# A nanobody against acetone carboxylase subunit gamma

The starting design is a 114-residue nanobody (VHH) modelled against the gamma subunit of bacterial acetone carboxylase. It lies across several of the target's strands and nearby loops, using its framework as well as its three CDR loops.

Target sequence: MNIPGEDRTQCDVCSSLSESEYGYSKYGWPDHDVDLPDAAGSLVMVKDLKPLSERKLQLWRCPGCGAWFLYTTDYEYLTNGTEDEQFLTRLSEEEAAEYLNRPEAP

Starting binder: QVQLVESGGGLVQAEGSLRLSCLVSGDFFRSNPMGWYRQAPGKQREFVARISRKGGTDYADSVRGRFTISKDNSKKTLYLQMGSLQPEDTAVYYCRLFNYDKYWGQGTQVTVSS

Predicted starting complex, target first:
């Protein structure tokens, strides 16, 4: 019997997502872009921990198996173009509970 | 826990070569990209090269064809082979592991004299 939210090998939505996924875009250099896997687009945001920030911190959930993910973004000004980064990190149930209980920041 | 330690920097003449190493300490087997950045004095940091979890590589246009990023999983070491070095390559070079926590090395100085 599979434990709900922990059986990523059986889920049609999120089984192709690893423990950590990375996306990248660089202003002015579109040939350098690396997208998150398509499966990330099927995840649903449950809580936006920093709704007014340009650096996102969001708790996402797989609608198929209930697995939790942390979606974060960052950016950095570099001499050869601004980098915009996306991180998608699989969370344990305990880790997700900590974010669910966290107050939202402005 | 992860630490990254760069080495291999130094003084080199223009058109010379250098190989930078970045030793990753700890039992780290997560599938995360790694890369190199550099920063010349008084300037913002610059992207140099990245290697993906599956081995795909990407380079800044200014170093494409001259630099090669690679890694050795058995030695837990990321490399940057730098050829045809020019004075404008002078900088502190940093290795990075691309994770939410953003692990960076301390940097190693590369100085290219004309």
């Amino acid at each position: 019997m599979n434990i709900p939210g922990e059986d990523r090998t059986q889920c049609d939505v999120c089984s192709s997502l690893s423990e950590s996924e990375y996306g990248y875009s660089k202003y002015g250099w579109p040939d350098h872009d690396v997208d998150l896997p398509d499966a990330a687009g099927s995840l649903v945001m449950v809580k936006d921990l920093k709704p007014l920030s340009e650096r996102k911190l969001q708790l996402w959930r797989c609608p198929g198996c209930g697995a939790w993910f942390l979606y974060t973004t960052d950016y950095e000004y570099l001499t050869n173009g601004t980098e915009d980064e996306q991180f998608l990190t699989r969370l344990s149930e305990e880790e997700a509970a900590e974010y669910l209980n966290r107050p939202e920041a402005p | 826990q992860v630490q990254l330690v760069e080495s291999g920097g130094g003084l080199v003449q223009a058109e010379g070569s250098l190989r930078l190493s970045c030793l990753v300490s700890g039992d780290f087997f997560r599938s995360n990209p790694m890369g190199w950045y550099r920063q010349a004095p008084g300037k913002q940091r610059e992207f140099v090269a990245r290697i993906s979890r599956k081995g795909g590589t990407d380079y800044a246009d200014s170093v494409r064809g001259r630099f090669t990023i690679s890694k050795d999983n058995s030695k837990k070491t990321l490399y940057l082979q730098m050829g045809s070095l020019q004075p404008e390559d002078t900088a502190v070079y940093y290795c990075r592991l691309f994770n939410y926590d953003k692990y960076w090395g301390q940097g190693t100085q590369v100085t290219v004299s004309s």

Residues are numbered sequentially along each chain, not by an antibody scheme. In the binder's CDR3, Arg96 forms a salt bridge with target Glu85, while Lys102 pairs with target Asp74 and Glu85. Binder Pro33 and Phe98 rest against target Tyr22. In CDR2, Arg50 lies against target Tyr24, and Asp58 meets target His32. Framework residues Tyr37, Arg45, Glu46 and Phe47 hold the target loop around Leu78 to Asn80.

All structures and outcomes here are computed from predicted complexes and their interfaces, not measured. Each mutant of the binder is compared with the reference, meaning the best design so far.

## The edge of CDR1

If Ser31→Tyr were made, would predicted binding suffer? Yes, it would. Binder Ser31 only grazes target Ser20, and with tyrosine the complex cannot be placed reliably. A bulky ring may be hard to accommodate here, though the contacts do not show why. The starting design remains the reference.

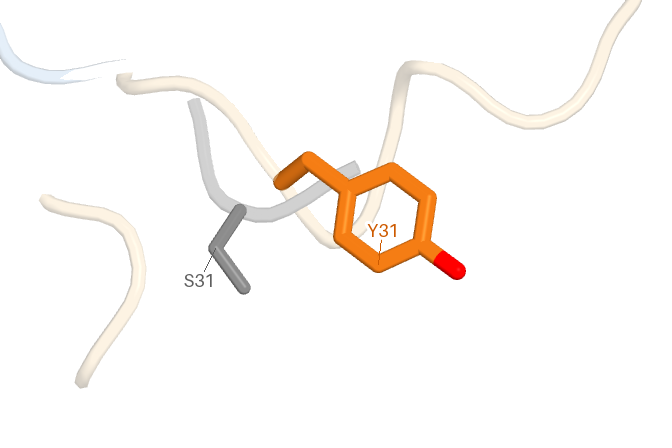
Ser31→Tyr is shown with the old side chain gray and the new one orange; target residues, blue in close-ups, are too distant to be drawn here. The close-ups each come from a single predicted structure, whose polar contacts are dashed; the text goes by what most predictions agree on, which may be fewer bonds.

## CDR2 and CDR3 over the target's strands and His32

Is predicted binding worse or better with Asp58→Asn and Phe98→His together? Better. Binder His98 keeps the ring contact with target Tyr22 and adds a hydrogen bond to target Glu85, which a phenylalanine side chain cannot make. Binder Asn58 still touches target His32 but lacks the aspartate's hydrogen bond.

Elsewhere, binder Gln44 gains a hydrogen bond to the backbone of target Tyr77, and binder Phe47 meets target Lys26 and His32. Some contacts go, including the salt bridge from binder Lys102 to target Glu85. Neither change can take the credit alone, and both enter the reference.

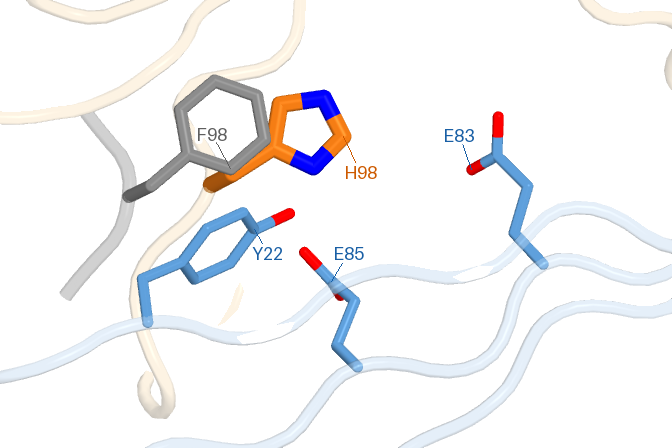
Phe98→His is shown with target Tyr22, Glu83 and Glu85.

Is the nanobody expected to bind better with Arg96→His? No, far worse. In the reference, binder Arg96 forms salt bridges with target Glu83 and Glu85, whereas the mutant has no dependable modelled position. Histidine is shorter and mostly uncharged, so it probably cannot serve this acidic pair. Arginine stays.

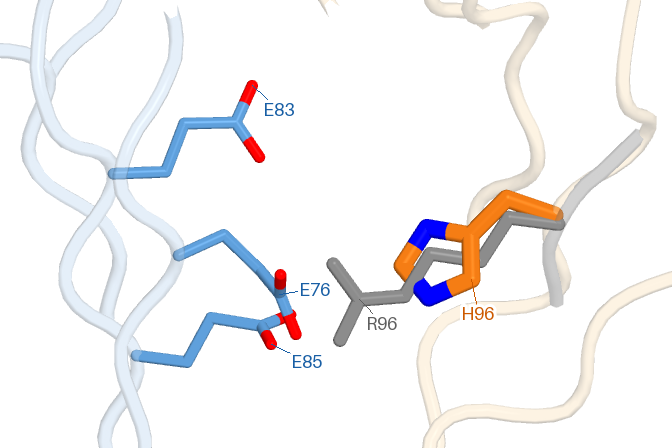
Arg96→His, laid onto the reference pose, is shown with target Glu76, Glu83 and Glu85.

Is Tyr100→Pro harmful or helpful to the modelled complex? Helpful. Both side chains rest on target Phe87, and binder Arg50 gains a hydrogen bond to the backbone of target His32. Proline may steady CDR3 while still offering a nonpolar surface to the aromatic ring. The change is carried forward.

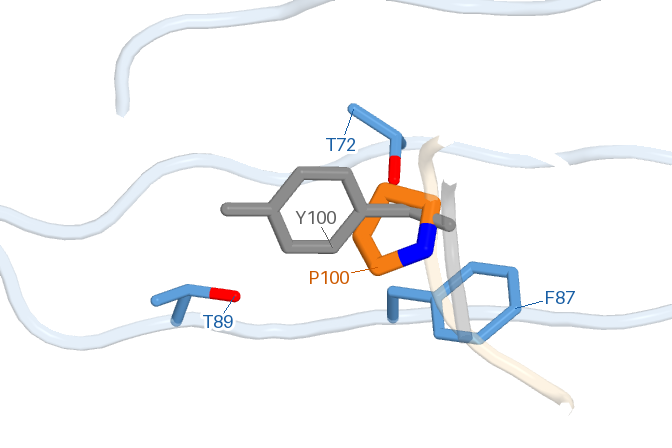
Tyr100→Pro is shown with target Thr72, Phe87 and Thr89.

Should Asn58→Ser be considered a gain-of-binding mutant? No, it is predicted to lose binding. Serine still touches target His32, but binder His98 loses a hydrogen bond that it makes to target Tyr22 in the reference. The smaller side chain may let the binder settle differently. Asparagine is kept.

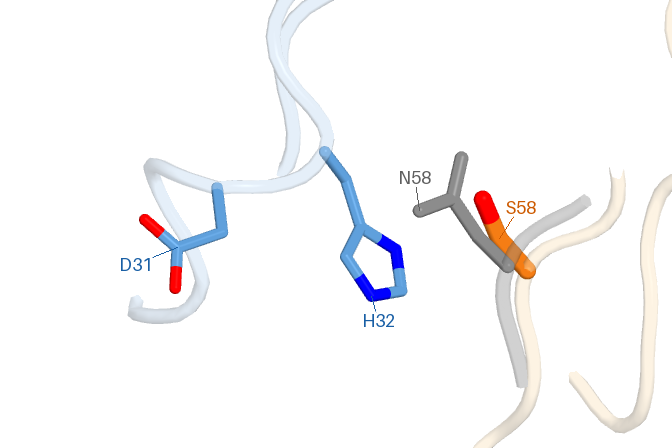
Asn58→Ser is shown with target Asp31 and His32.

If Arg50→Gly were made, would computed binding suffer? Yes, severely. Binder Arg50 lies against target Tyr24 and hydrogen-bonds both to it and to the backbone of target His32. Glycine has no side chain to do this, which may be why no convincing arrangement of the complex emerges. The reference stands.

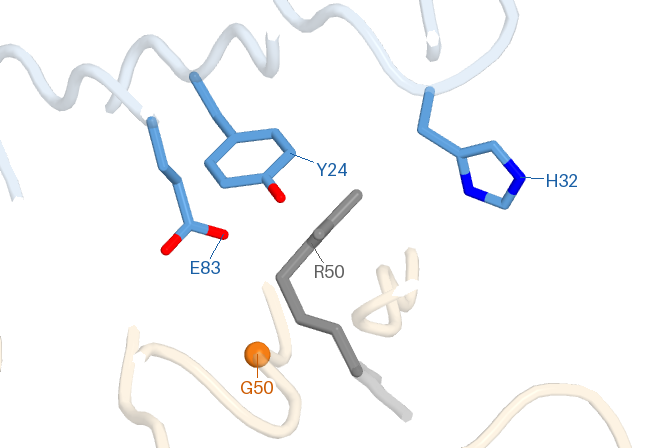
Arg50→Gly is shown with target Tyr24, His32 and Glu83.

Is predicted binding worse or better with Ser31→Lys and His98→Pro? Much worse. Neither residue at binder position 31 holds a lasting target contact. Binder Pro98 rests on target Phe87, giving up histidine's packing against target Tyr22 and its hydrogen bonds to that residue and Glu85. Binder Glu46, Arg50 and Asp61 also lose contacts. Proline seems the likelier cause, but the pairing leaves this open. Neither change is kept.

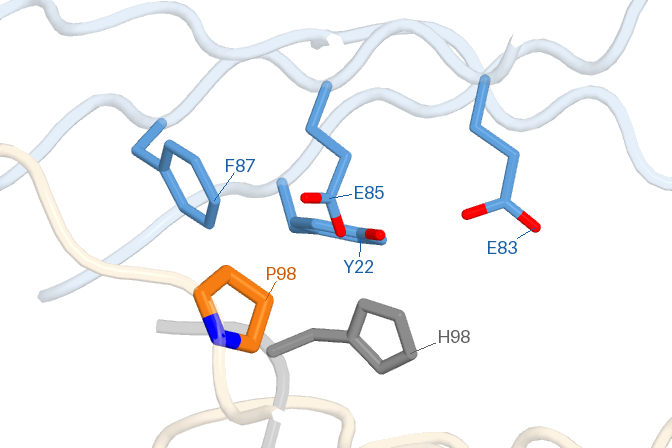
His98→Pro is shown with target Tyr22, Glu83, Glu85 and Phe87.

## The flanks of the interface

Is Lys102→Asn harmful or helpful to the predicted complex? Neither; it is roughly neutral. Binder Lys102 forms salt bridges with target Asp74 and Glu76, but also sits near the positive target Arg55. Asparagine only brushes the two acids, and binder Glu46 loses touch with target Asn80. Relief from repulsion may offset the lost attraction. Lysine stays.

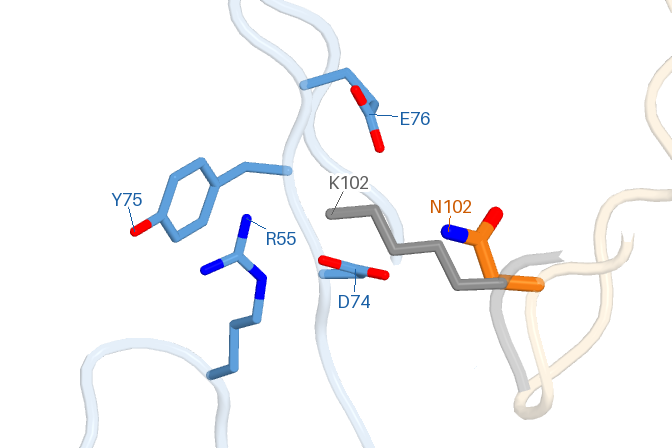
Lys102→Asn is shown with target Arg55, Asp74, Tyr75 and Glu76.

Does Tyr59→Gln count as a gain-of-binding mutant? No, predicted binding is about the same. Either side chain makes only glancing contact with target His32, so there seems little to gain or lose. The reference keeps tyrosine.

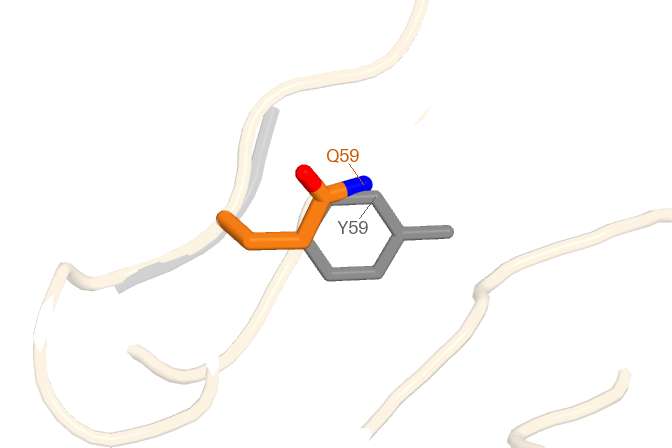
Tyr59→Gln is shown with no target residue close enough to be drawn.

## Around target Tyr22, Tyr24 and Phe87

If Pro33→Lys and Asn58→His were made, would modelled binding suffer? Yes, it would. Binder position 33 still lies against target Tyr22, and binder position 58 against target His32. The contacts therefore neither explain the loss nor assign it to one change. Both are dropped.

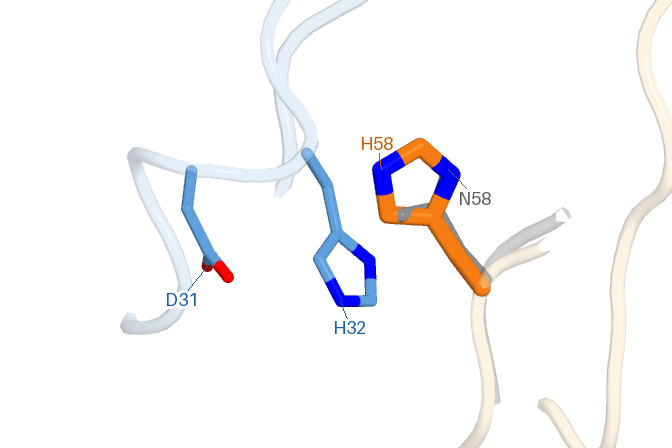
Asn58→His is shown with target Asp31 and His32.

Is computed binding worse or better with His98→Val? Far worse. Valine touches target Tyr22 and Phe87 but cannot make histidine's hydrogen bonds to target Tyr22 and Glu85. Contact with target Trp29 also passes from binder Asp61 to binder Phe47 and Ala60. Nonpolar packing appears a poor substitute for those bonds, and histidine stays.

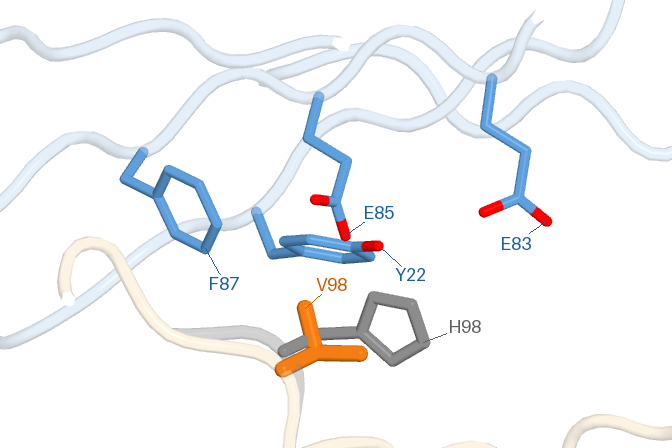
His98→Val is shown with target Tyr22, Glu83, Glu85 and Phe87.

Is the nanobody predicted to bind better with His98→Trp? No, much worse. The larger ring spreads over target Tyr22, Glu85 and Phe87, yet makes neither of histidine's hydrogen bonds. Tryptophan does have a ring NH, so the placement of the polar atoms probably matters. The reference is unchanged.

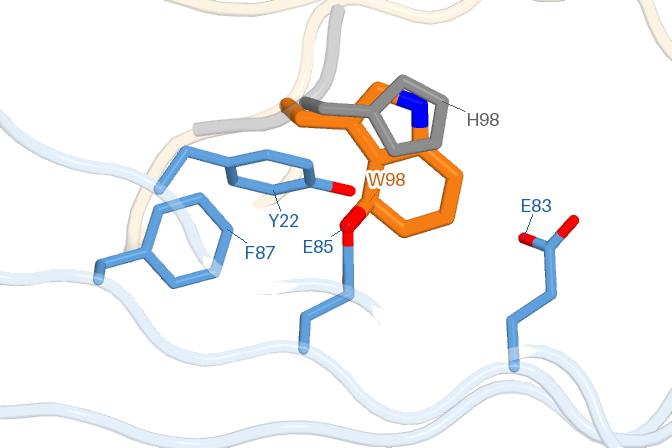
His98→Trp is shown with target Tyr22, Glu83, Glu85 and Phe87.

Is Asn99→His harmful or helpful to the modelled complex? Helpful. Old and new side chains alike only skim target Phe87, so the contacts do not account for the gain. This mutant becomes the reference.

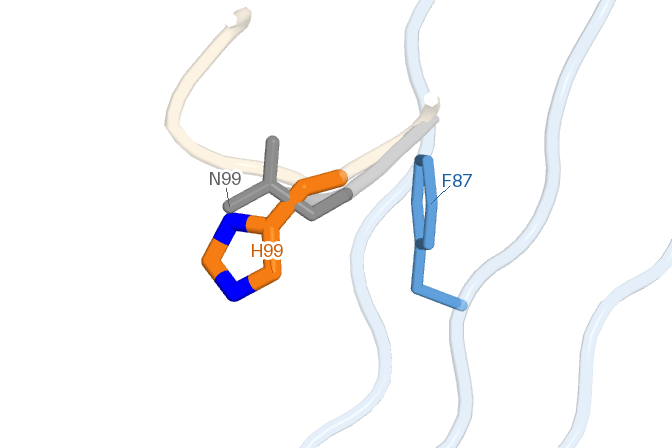
Asn99→His is shown with target Phe87.

Should Arg50→Lys be considered a gain-of-binding mutant? No, its predicted effect is about neutral. In the current reference, binder Arg50 simply lies against target Tyr24. Lysine does the same and adds a hydrogen bond to the backbone of target His32. One long, positive side chain seems able to replace another, and the reference keeps arginine.

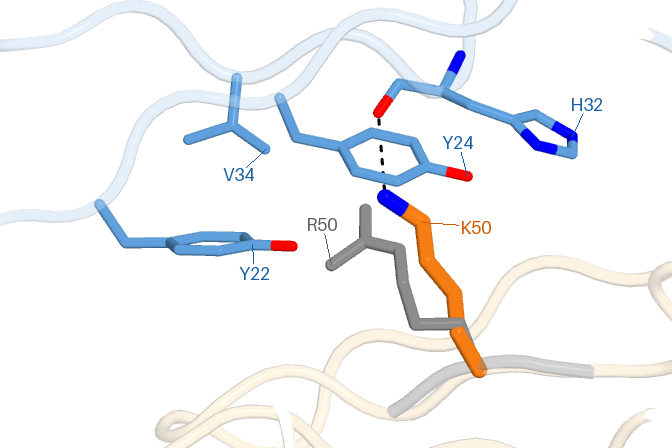
Arg50→Lys is shown with target Tyr22, Tyr24, His32 and Val34.

If Arg50→Tyr were made, would predicted binding suffer? Yes, greatly. Tyrosine keeps the contact with target Tyr24, but its surroundings rearrange. Binder Phe47 moves from target His32 to Trp29, where binder Ala60 also replaces Asp61, and binder Asn58 gains a hydrogen bond to target His32. Taken with the glycine and lysine mutants, this suggests that the position needs flexible reach and positive charge as well as packing. Arginine stays.

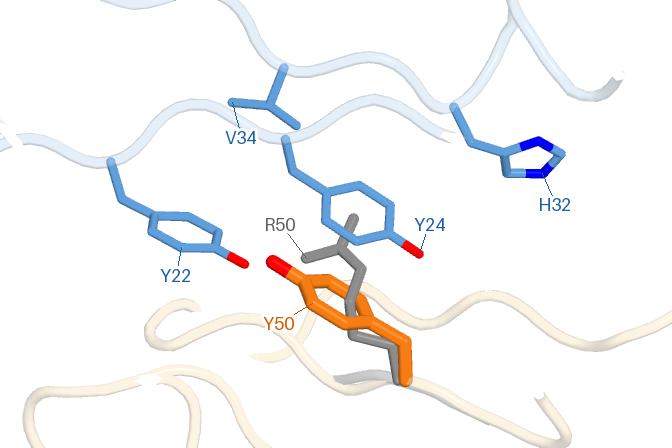
Arg50→Tyr is shown with target Tyr22, Tyr24, His32 and Val34.

Is expected binding worse or better with Tyr59→Leu and His98→Ile? Far worse. Binder position 59 still hardly reaches target His32. Binder Ile98 sits against target Tyr22 and Phe87 without histidine's hydrogen bonds. Salt bridges from binder Arg96 to target Glu83 and from binder Lys102 to target Glu76 disappear, as does the contact between binder Gln44 and target Thr79. The resemblance to the valine mutant points to isoleucine, though it is not tested alone. Neither change is kept.

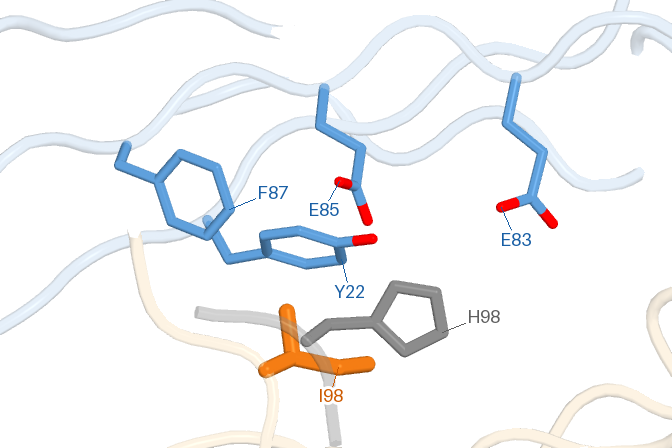
His98→Ile is shown with target Tyr22, Glu83, Glu85 and Phe87.

## The whole interface

The best design carries Asp58→Asn, Phe98→His, Asn99→His and Tyr100→Pro. It is predicted to bind far better than the starting design, with moderate confidence in the modelled interface.

Final binder: QVQLVESGGGLVQAEGSLRLSCLVSGDFFRSNPMGWYRQAPGKQREFVARISRKGGTNYADSVRGRFTISKDNSKKTLYLQMGSLQPEDTAVYYCRLHHPDKYWGQGTQVTVSS

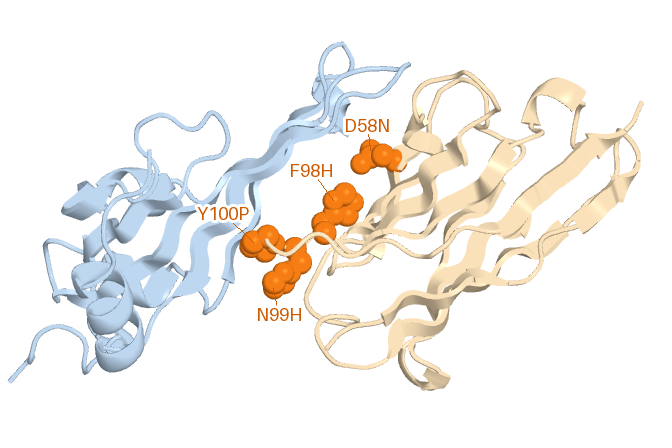
The whole final complex is shown with the target pale blue, the binder pale orange and the side chains that differ from the start as orange spheres.

Against this target, the predictions favor a binder built around positions 50, 96 and 98. Position 50 suits a long, positive side chain, arginine or lysine, against target Tyr24. Position 96 suits arginine, paired with target Glu83 and Glu85. Position 98 suits histidine, a compact polar ring that hydrogen-bonds to target Tyr22 and Glu85. The framework also holds the target loop from Tyr77 to Asn80, though no mutant tests it directly.

In supporting roles, the predictions favor binder Pro100 against target Phe87, histidine at binder position 99, and asparagine over serine at binder position 58. The binder tolerates glutamine at 59 and asparagine at 102. The choices they disfavor most are glycine or tyrosine at 50, histidine at 96, and nonpolar or oversized side chains at 98, with tyrosine at 31 also best avoided.